Editing a minibinder against a DUF3136 protein

A tryptophan juts from one helix of the target, a DUF3136 domain-containing protein from Cyanobacteriota, with glycine and alanine a turn away and several lysines and arginines nearby.

Target sequence: MQASATVLLERQPPKTSKRATLKRLGARYWHRLMRVGVPQQDAKELAIAVLRYSHLDCRPSSEEKRLIGRYCRHLGAVGLWHLELLLGS

Starting binder, 94 residues: SEERRARIAAIAYRILKRNPDDPEAIEFARRLLEENPSSPEEVEAMEDLAILLTPEGRKQFRDFMRSINKELGGSPEEDEADLERLVRRVRRRQ

Predicted complex (target, then binder):
Amino acid sequence: MQASATVLLERQPPKTSKRATLKRLGARYWHRLMRVGVPQQDAKELAIAVLRYSHLDCRPSSEEKRLIGRYCRHLGAVGLWHLELLLGS
Amino acid sequence: SEERRARIAAIAYRILKRNPDDPEAIEFARRLLEENPSSPEEVEAMEDLAILLTPEGRKQFRDFMRSINKELGGSPEEDEADLERLVRRVRRRQ
């Protein structure tokens, strides 16, 4: 779509869609997990699992719970302390 | 505050290590070291933006977005537009 005058009239911070906001939040978790030592692939799966549980009301799968348990310390280091993710109930 | 300054310094030095020849990254890191953000939210925002200054960080962002699109929908074109806005925002702080 062309950049229209209506798009340009949003000189205030554009209203970021809920989807874009959640994606940015997930990417933030992903990068922070890698920074504290989580391997790239596991960090990606963890960030998605945390996003699904915390913002989409999805319970973690058995595999996601295993991954959360494996990296519990790293999750704490990035501010995600909640062992409730392991329980998923 | 000294803990916060240490965190800011670590971010700045990581940027310099990953981008030794990128003048925009060097200037951003220099400003981080001279301008001491006063809140954890500002530190986190600067940290998130700094990773997008590198080609590797942009590639990682795109890779993550492809994966999360399975959960949230959207398109690679939408993700590229968002990435461009974020990179431009970081560059404008100069």

Every structure and binding verdict here comes from computation, not experiment. Edits are always to the binder, and each round is built on, and compared with, the best design so far.

1. Binder Asp63 grazes target Trp30 and Lys44, while the backbone of loop residue Gly73 hydrogen-bonds to target Lys23. Should D63L with G73S be considered a gain-of-binding variant? Result: No, it is predicted to lose much of its binding. No reliable bound arrangement emerges. The loop may need glycine's flexibility, but either edit could be responsible.

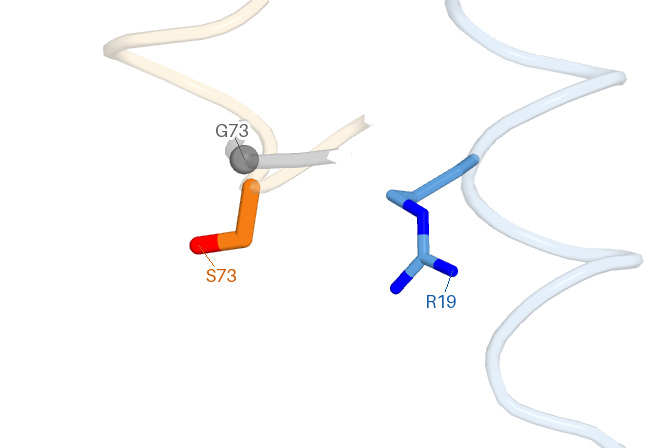
G73S near target Arg19, with the old residue gray, the new one orange and the target blue. The close-ups each come from a single predicted structure, whose polar contacts are dashed; the description keeps to bonds found in a majority of the models.

2. In binder helix 5, Phe61 rests on target Ala27, and Phe64 nestles among target Gly26, Ala27, Trp30, Lys44, Ala47 and Ile48. Is the F61P, F64L variant a tighter or a looser binder? Result: Far looser, by prediction. Its placement is uncertain; proline probably disrupts the helix, and leucine may underfill the pocket.

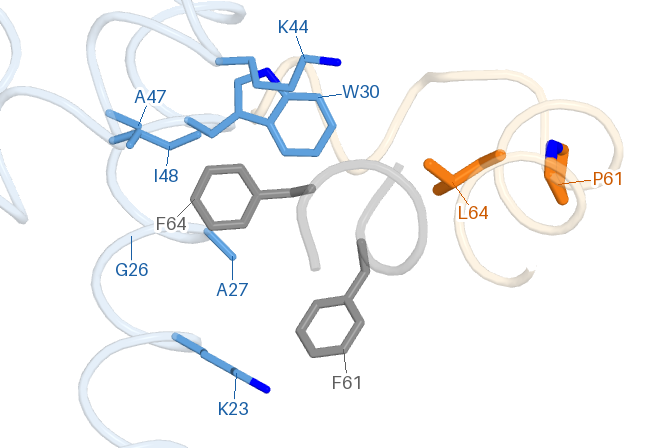
F61P and F64L laid onto the earlier pose, beside target Ala27, Trp30 and Ile48.

3. Binder Ile68, a turn further along, touches target Lys23 and Leu51. What is the expected binding outcome of I68E? Result: Likely severely impaired. The binder finds no convincing fit, perhaps because burying a carboxylate beside leucine costs more than the nearby lysine repays.

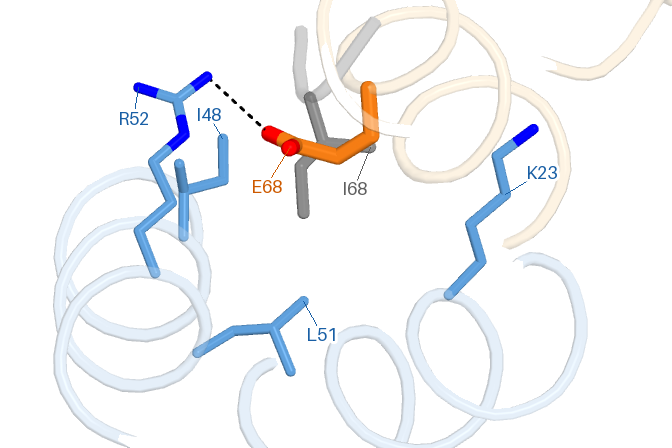
I68E with target Lys23, Ile48, Leu51 and Arg52.

4. Binder Phe64 and Ile68 together cover the target surface from Trp30 to Leu51. Are F64Y and I68W likely to hurt the interaction? Result: Yes, they are expected to hurt it badly. No dependable complex is modelled. Both edits add bulk, which suggests crowding.

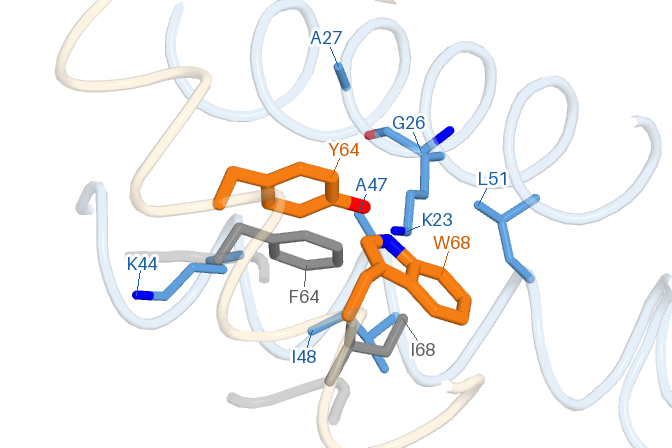
F64Y and I68W among target Gly26, Ala27, Ile48 and Leu51.

5. Binder Glu47 in helix 3 and Glu78 in helix 6 form salt bridges with target Arg35 and Arg19, respectively. Does binding rise after E47H and E78Y? Result: No, predicted binding falls steeply. The new contacts are unclear, but removing acids plausibly weakens attraction to this basic surface.

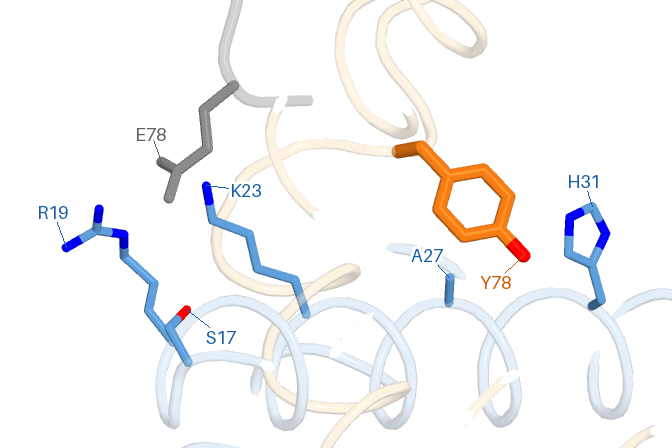
E78Y laid onto the earlier pose, near target Ser17, Arg19 and Lys23.

6. Binder Phe64 occupies the pocket beside target Trp30, and binder Glu78 pairs with target Arg19. Do F64W and E78W make a gain-of-binding variant? Result: No, the computed loss is large. The variant has no trustworthy placement. An oversized ring, a missing salt bridge or both could explain it.

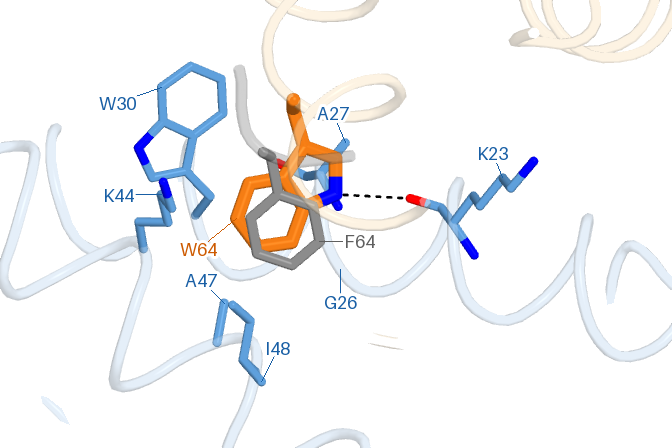
F64W among target Gly26, Ala27, Trp30 and Ala47.

7. Binder Asp63 lightly brushes target Trp30 and Lys44, and Leu72, ending helix 5, lies against target Arg19, Lys23 and Leu56. Is the D63T, L72Y variant tighter or looser? Result: Much looser, in the prediction. With no credible complex to inspect, we can only guess that tyrosine fits poorly or that aspartate's charge is missed.

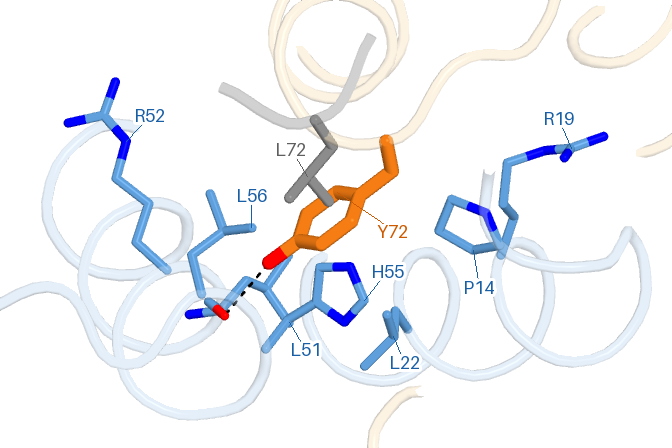
L72Y with target Arg19, Leu22, Arg52 and Leu56.

8. Binder Asn69, in helix 5, hydrogen-bonds to target Lys23. What outcome should we expect from N69H? Result: Predicted binding is comparable to the best design so far. Histidine only skims that lysine. As the binder shifts, its Arg14 leaves the like-charged target Arg35, while its Ser67 stops pressing on target Lys44. These effects may cancel, and the edit is not kept.

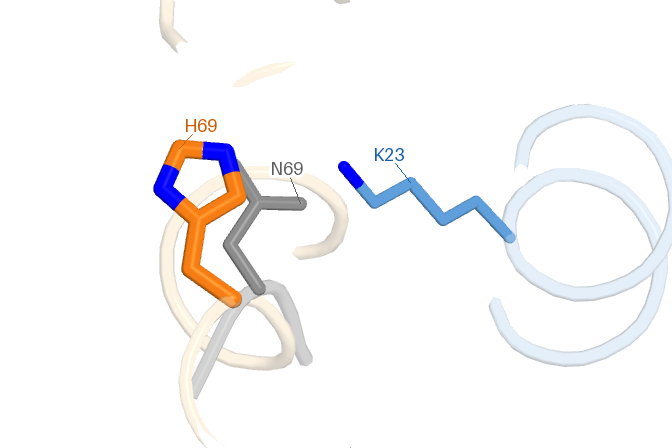
N69H beside target Lys23.

9. Binder Gly74, in the loop after helix 5, has only glancing contact with target Arg19 and Lys23. Is G74Y likely to hurt the interaction? Result: Yes, the predicted harm is large. No clear binding position emerges; possibly the loop, as it sits in this design, cannot accommodate a ring.

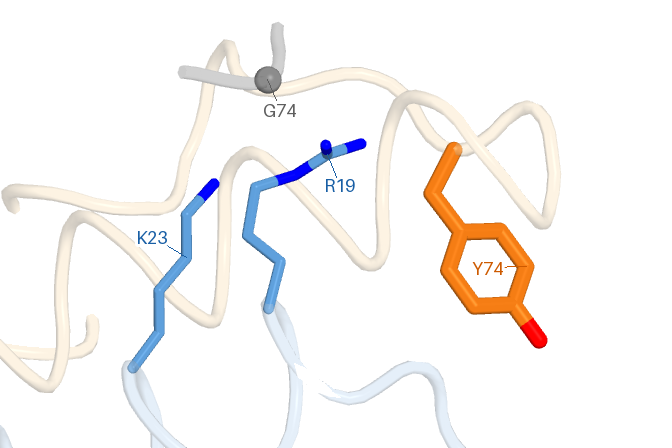
G74Y laid onto the earlier pose, with target Arg19 and Lys23.

10. Binder Ile51, in helix 4, touches target His31. Binder Glu71 leans on target Ile48 and Arg52, forming a salt bridge with the latter. Does binding rise after I51L and E71L? Result: No, it stays about flat in the calculation. In a shifted pose, binder Leu51 meets target Trp30 and His31, and binder Leu71 meets target Arg52 and Leu56. Nonpolar contact may offset the lost bridge. Neither edit is kept.

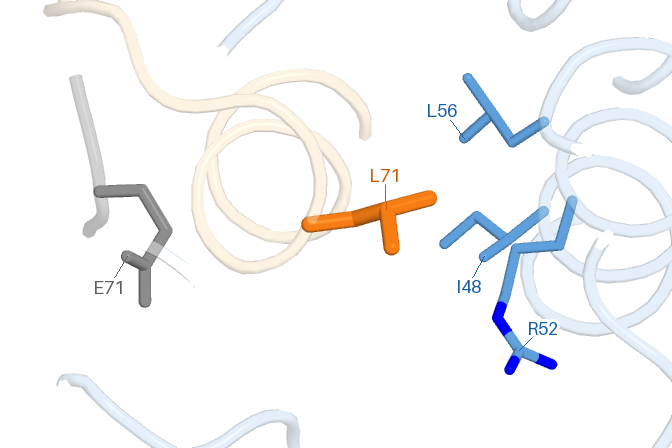
E71L with target Ile48, Arg52 and Leu56, the old binder laid onto the new pose.

11. In helix 5, binder Gln60 lies against target Trp30, and binder Leu72 against target Arg19, Lys23 and Leu56. Should Q60L with L72W count as a gain of binding? Result: No, a heavy loss is predicted. The complex is too uncertain to read. As in round 7, a ring at binder position 72 is suspect, though neither round isolates it.

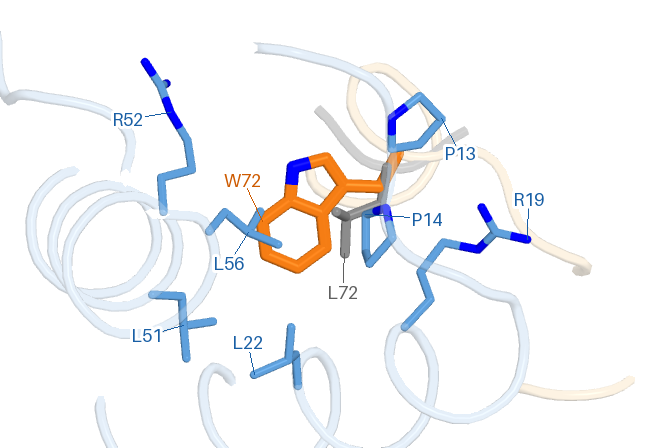
L72W near target Pro14, Arg19, Leu22 and Leu56.

12. Binder Ile51 contacts target His31, while Ser67 in helix 5 touches and hydrogen-bonds to target Lys44. Is the I51W, S67T variant tighter or looser? Result: Tighter, by prediction, and both edits carry forward. Binder Trp51 stays on target His31, and Thr67 keeps the hydrogen bond while reaching target Ile48. The pose shifts, so binder Glu44 pairs with target Arg35 and binder Asp48 hydrogen-bonds to target His31, although binder Arg7 also nears that arginine. The broader ring, the extra methyl group or both may improve the fit.

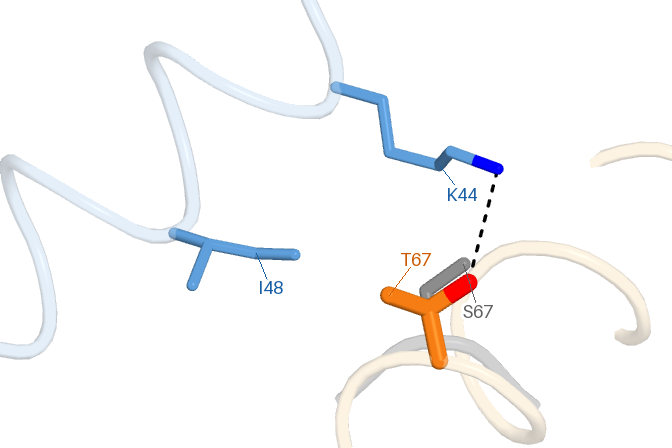
S67T with target Lys44 and Ile48.

13. Binder Leu49, in helix 4, makes no lasting contact with the target, and binder Gln60 rests on target Trp30. What is the expected outcome of L49D with Q60L? Result: Likely improved, and both are kept. Binder Asp49 forms a salt bridge with target Arg28, and Leu60 spans target Trp30 and Met34. The binder resettles, giving up contacts around target Arg35. Charge pairing and nonpolar contact could each contribute, and suspicion for round 11 now falls more heavily on L72W.

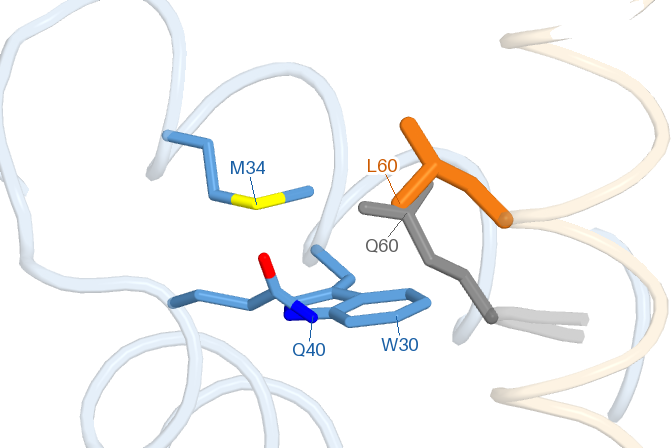
Q60L with target Trp30, Met34 and Gln40.

14. Binder Leu60 now lies across target Trp30 and Met34. Is L60R likely to hurt the interaction? Result: No, the modelled interaction stays about the same. Despite a shift in pose, arginine touches the same residues, probably using its hydrocarbon stem in leucine's place. The best design so far retains leucine.

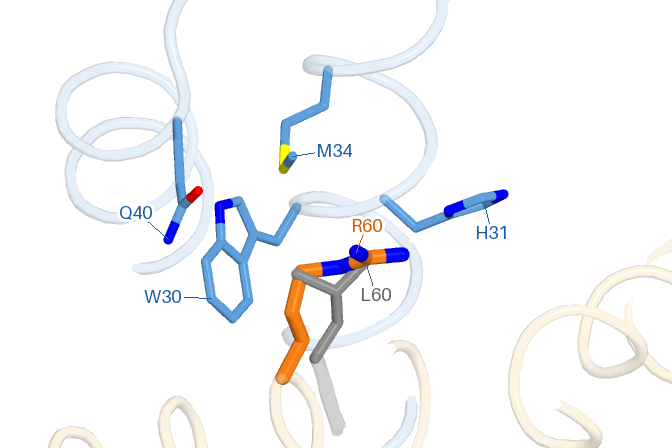
L60R with target Trp30, His31, Met34 and Gln40.

15. Binder Gly74 still only grazes target Arg19 and Lys23. Does binding rise after G74Y on the present design? Result: Yes, predicted binding rises, and the edit is kept. Tyrosine lies against both residues, presumably along their stems. The binder moves, losing the bridge from its Glu78 to target Arg19, but in helix 1 its Glu2 pairs with target Arg32 and its Ala6 meets target Arg73. The same edit fares badly in round 9, so the edits adopted since then may seat the binder in a way that leaves room for the ring.

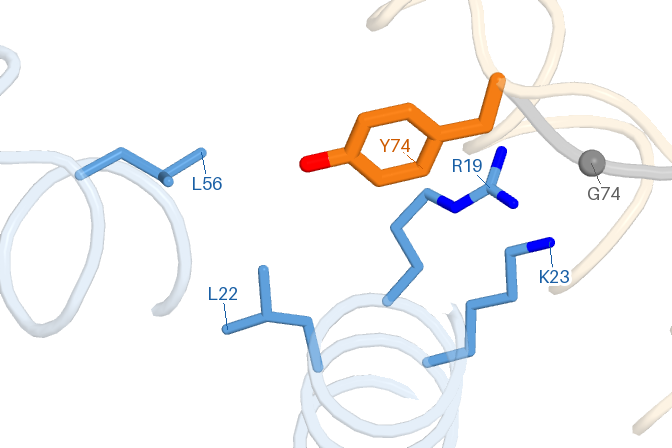
G74Y with target Arg19, Leu22, Lys23 and Leu56.

16. In helix 4, binder Ala50 has no persistent target contact, while Trp51 covers target Ala27 and His31. Do A50F and W51E make a gain-of-binding variant? Result: No, computed binding drops sharply. Binder Phe50 reaches target Ala27, Trp30 and His31, but Glu51 holds on to nothing, and the shifted binder loses its salt bridges to target Arg28 and Arg32. A ring one position over apparently cannot stand in for the tryptophan.

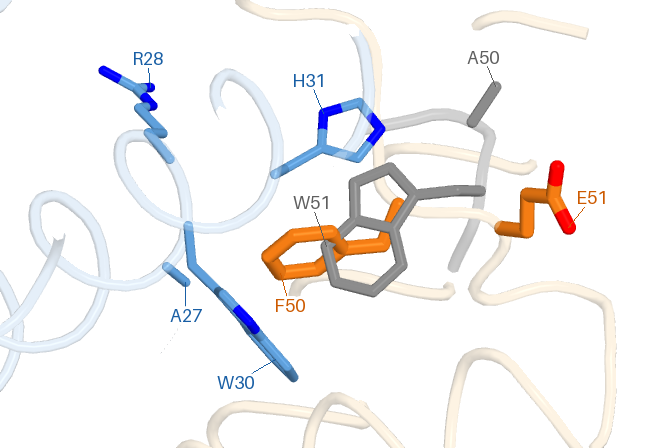
A50F and W51E with target Ala27, Arg28, Trp30 and His31, the old binder laid onto the new pose.

17. Binder Ile26, in helix 2, touches target Leu87, and binder Phe61 now covers target Lys23, Arg24 and Ala27. Is the I26L, F61E variant tighter or looser? Result: It is predicted to be far looser. No well-defined complex remains. Trading a packed ring for a charge seems the likelier cause, even with basic neighbours, but the edits are not tested separately.

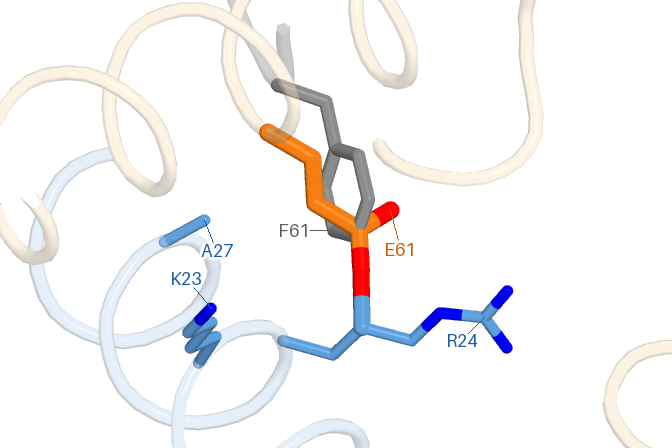
F61E with target Lys23, Arg24 and Ala27.

18. Binder Phe64 sits among target Lys23, Gly26, Ala27, Trp30, Lys44 and Ile48, while Asp82 in helix 6 just reaches target Ala20. What should we expect from F64Y with D82E? Result: Predicted binding is greatly impaired. Binder Glu82 gains a salt bridge to target Arg24, but Tyr64 retains only target Ala27 and Trp30, and contacts with target Arg32 and Trp81 are lost elsewhere. The pocket probably has no place for tyrosine's hydroxyl.

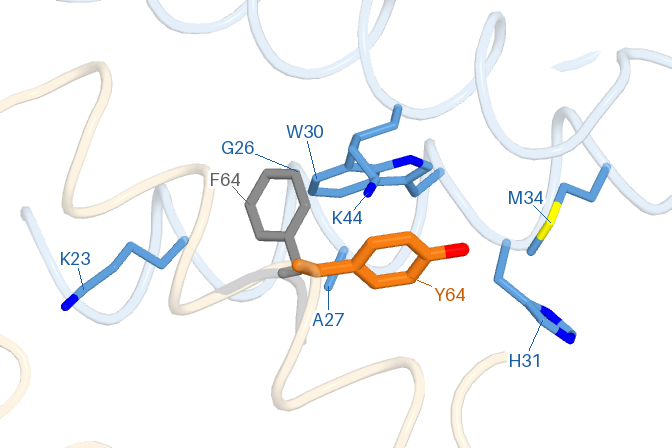
F64Y with target Gly26, Ala27, Trp30 and Lys44.

The best design overall comes from round 15. It carries L49D, I51W, Q60L, S67T and G74Y, and is predicted to bind far better than the start.

Final sequence: SEERRARIAAIAYRILKRNPDDPEAIEFARRLLEENPSSPEEVEAMEDDAWLLTPEGRKLFRDFMRTINKELGYSPEEDEADLERLVRRVRRRQ

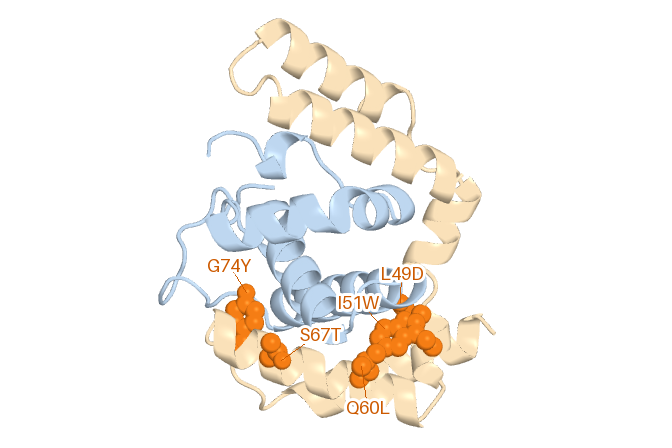
The final complex, with the target pale blue, the binder pale orange and side chains changed from the start as orange spheres.

The predictions favor a nonpolar core on binder helix 5: Phe61 over target Ala27, Phe64 in the pocket beside target Trp30, and Ile68 against target Ile48 and Leu51. Binder position 60 accepts leucine or arginine, Thr67 supplies a hydroxyl for target Lys44, and position 72 fares best as leucine.

Around that core, they favor binder Trp51 on target His31 and, once the other retained edits are present, binder Tyr74 on target Arg19 and Lys23. Acids suit the basic rim, where binder Glu2, Asp49, Asp63 and Asp79 pair with target Arg32, Arg28, Lys44 and Lys23, respectively. Binder helices 1 and 2 also cover a patch around target Trp81 and Leu83, which these rounds scarcely probe.

The predictions disfavor acids at binder positions 51, 61 and 68, proline within helix 5, rings at 72 and every replacement tried for Phe64. Among these warnings only I68E is tested alone, so the rest are inferences from paired edits.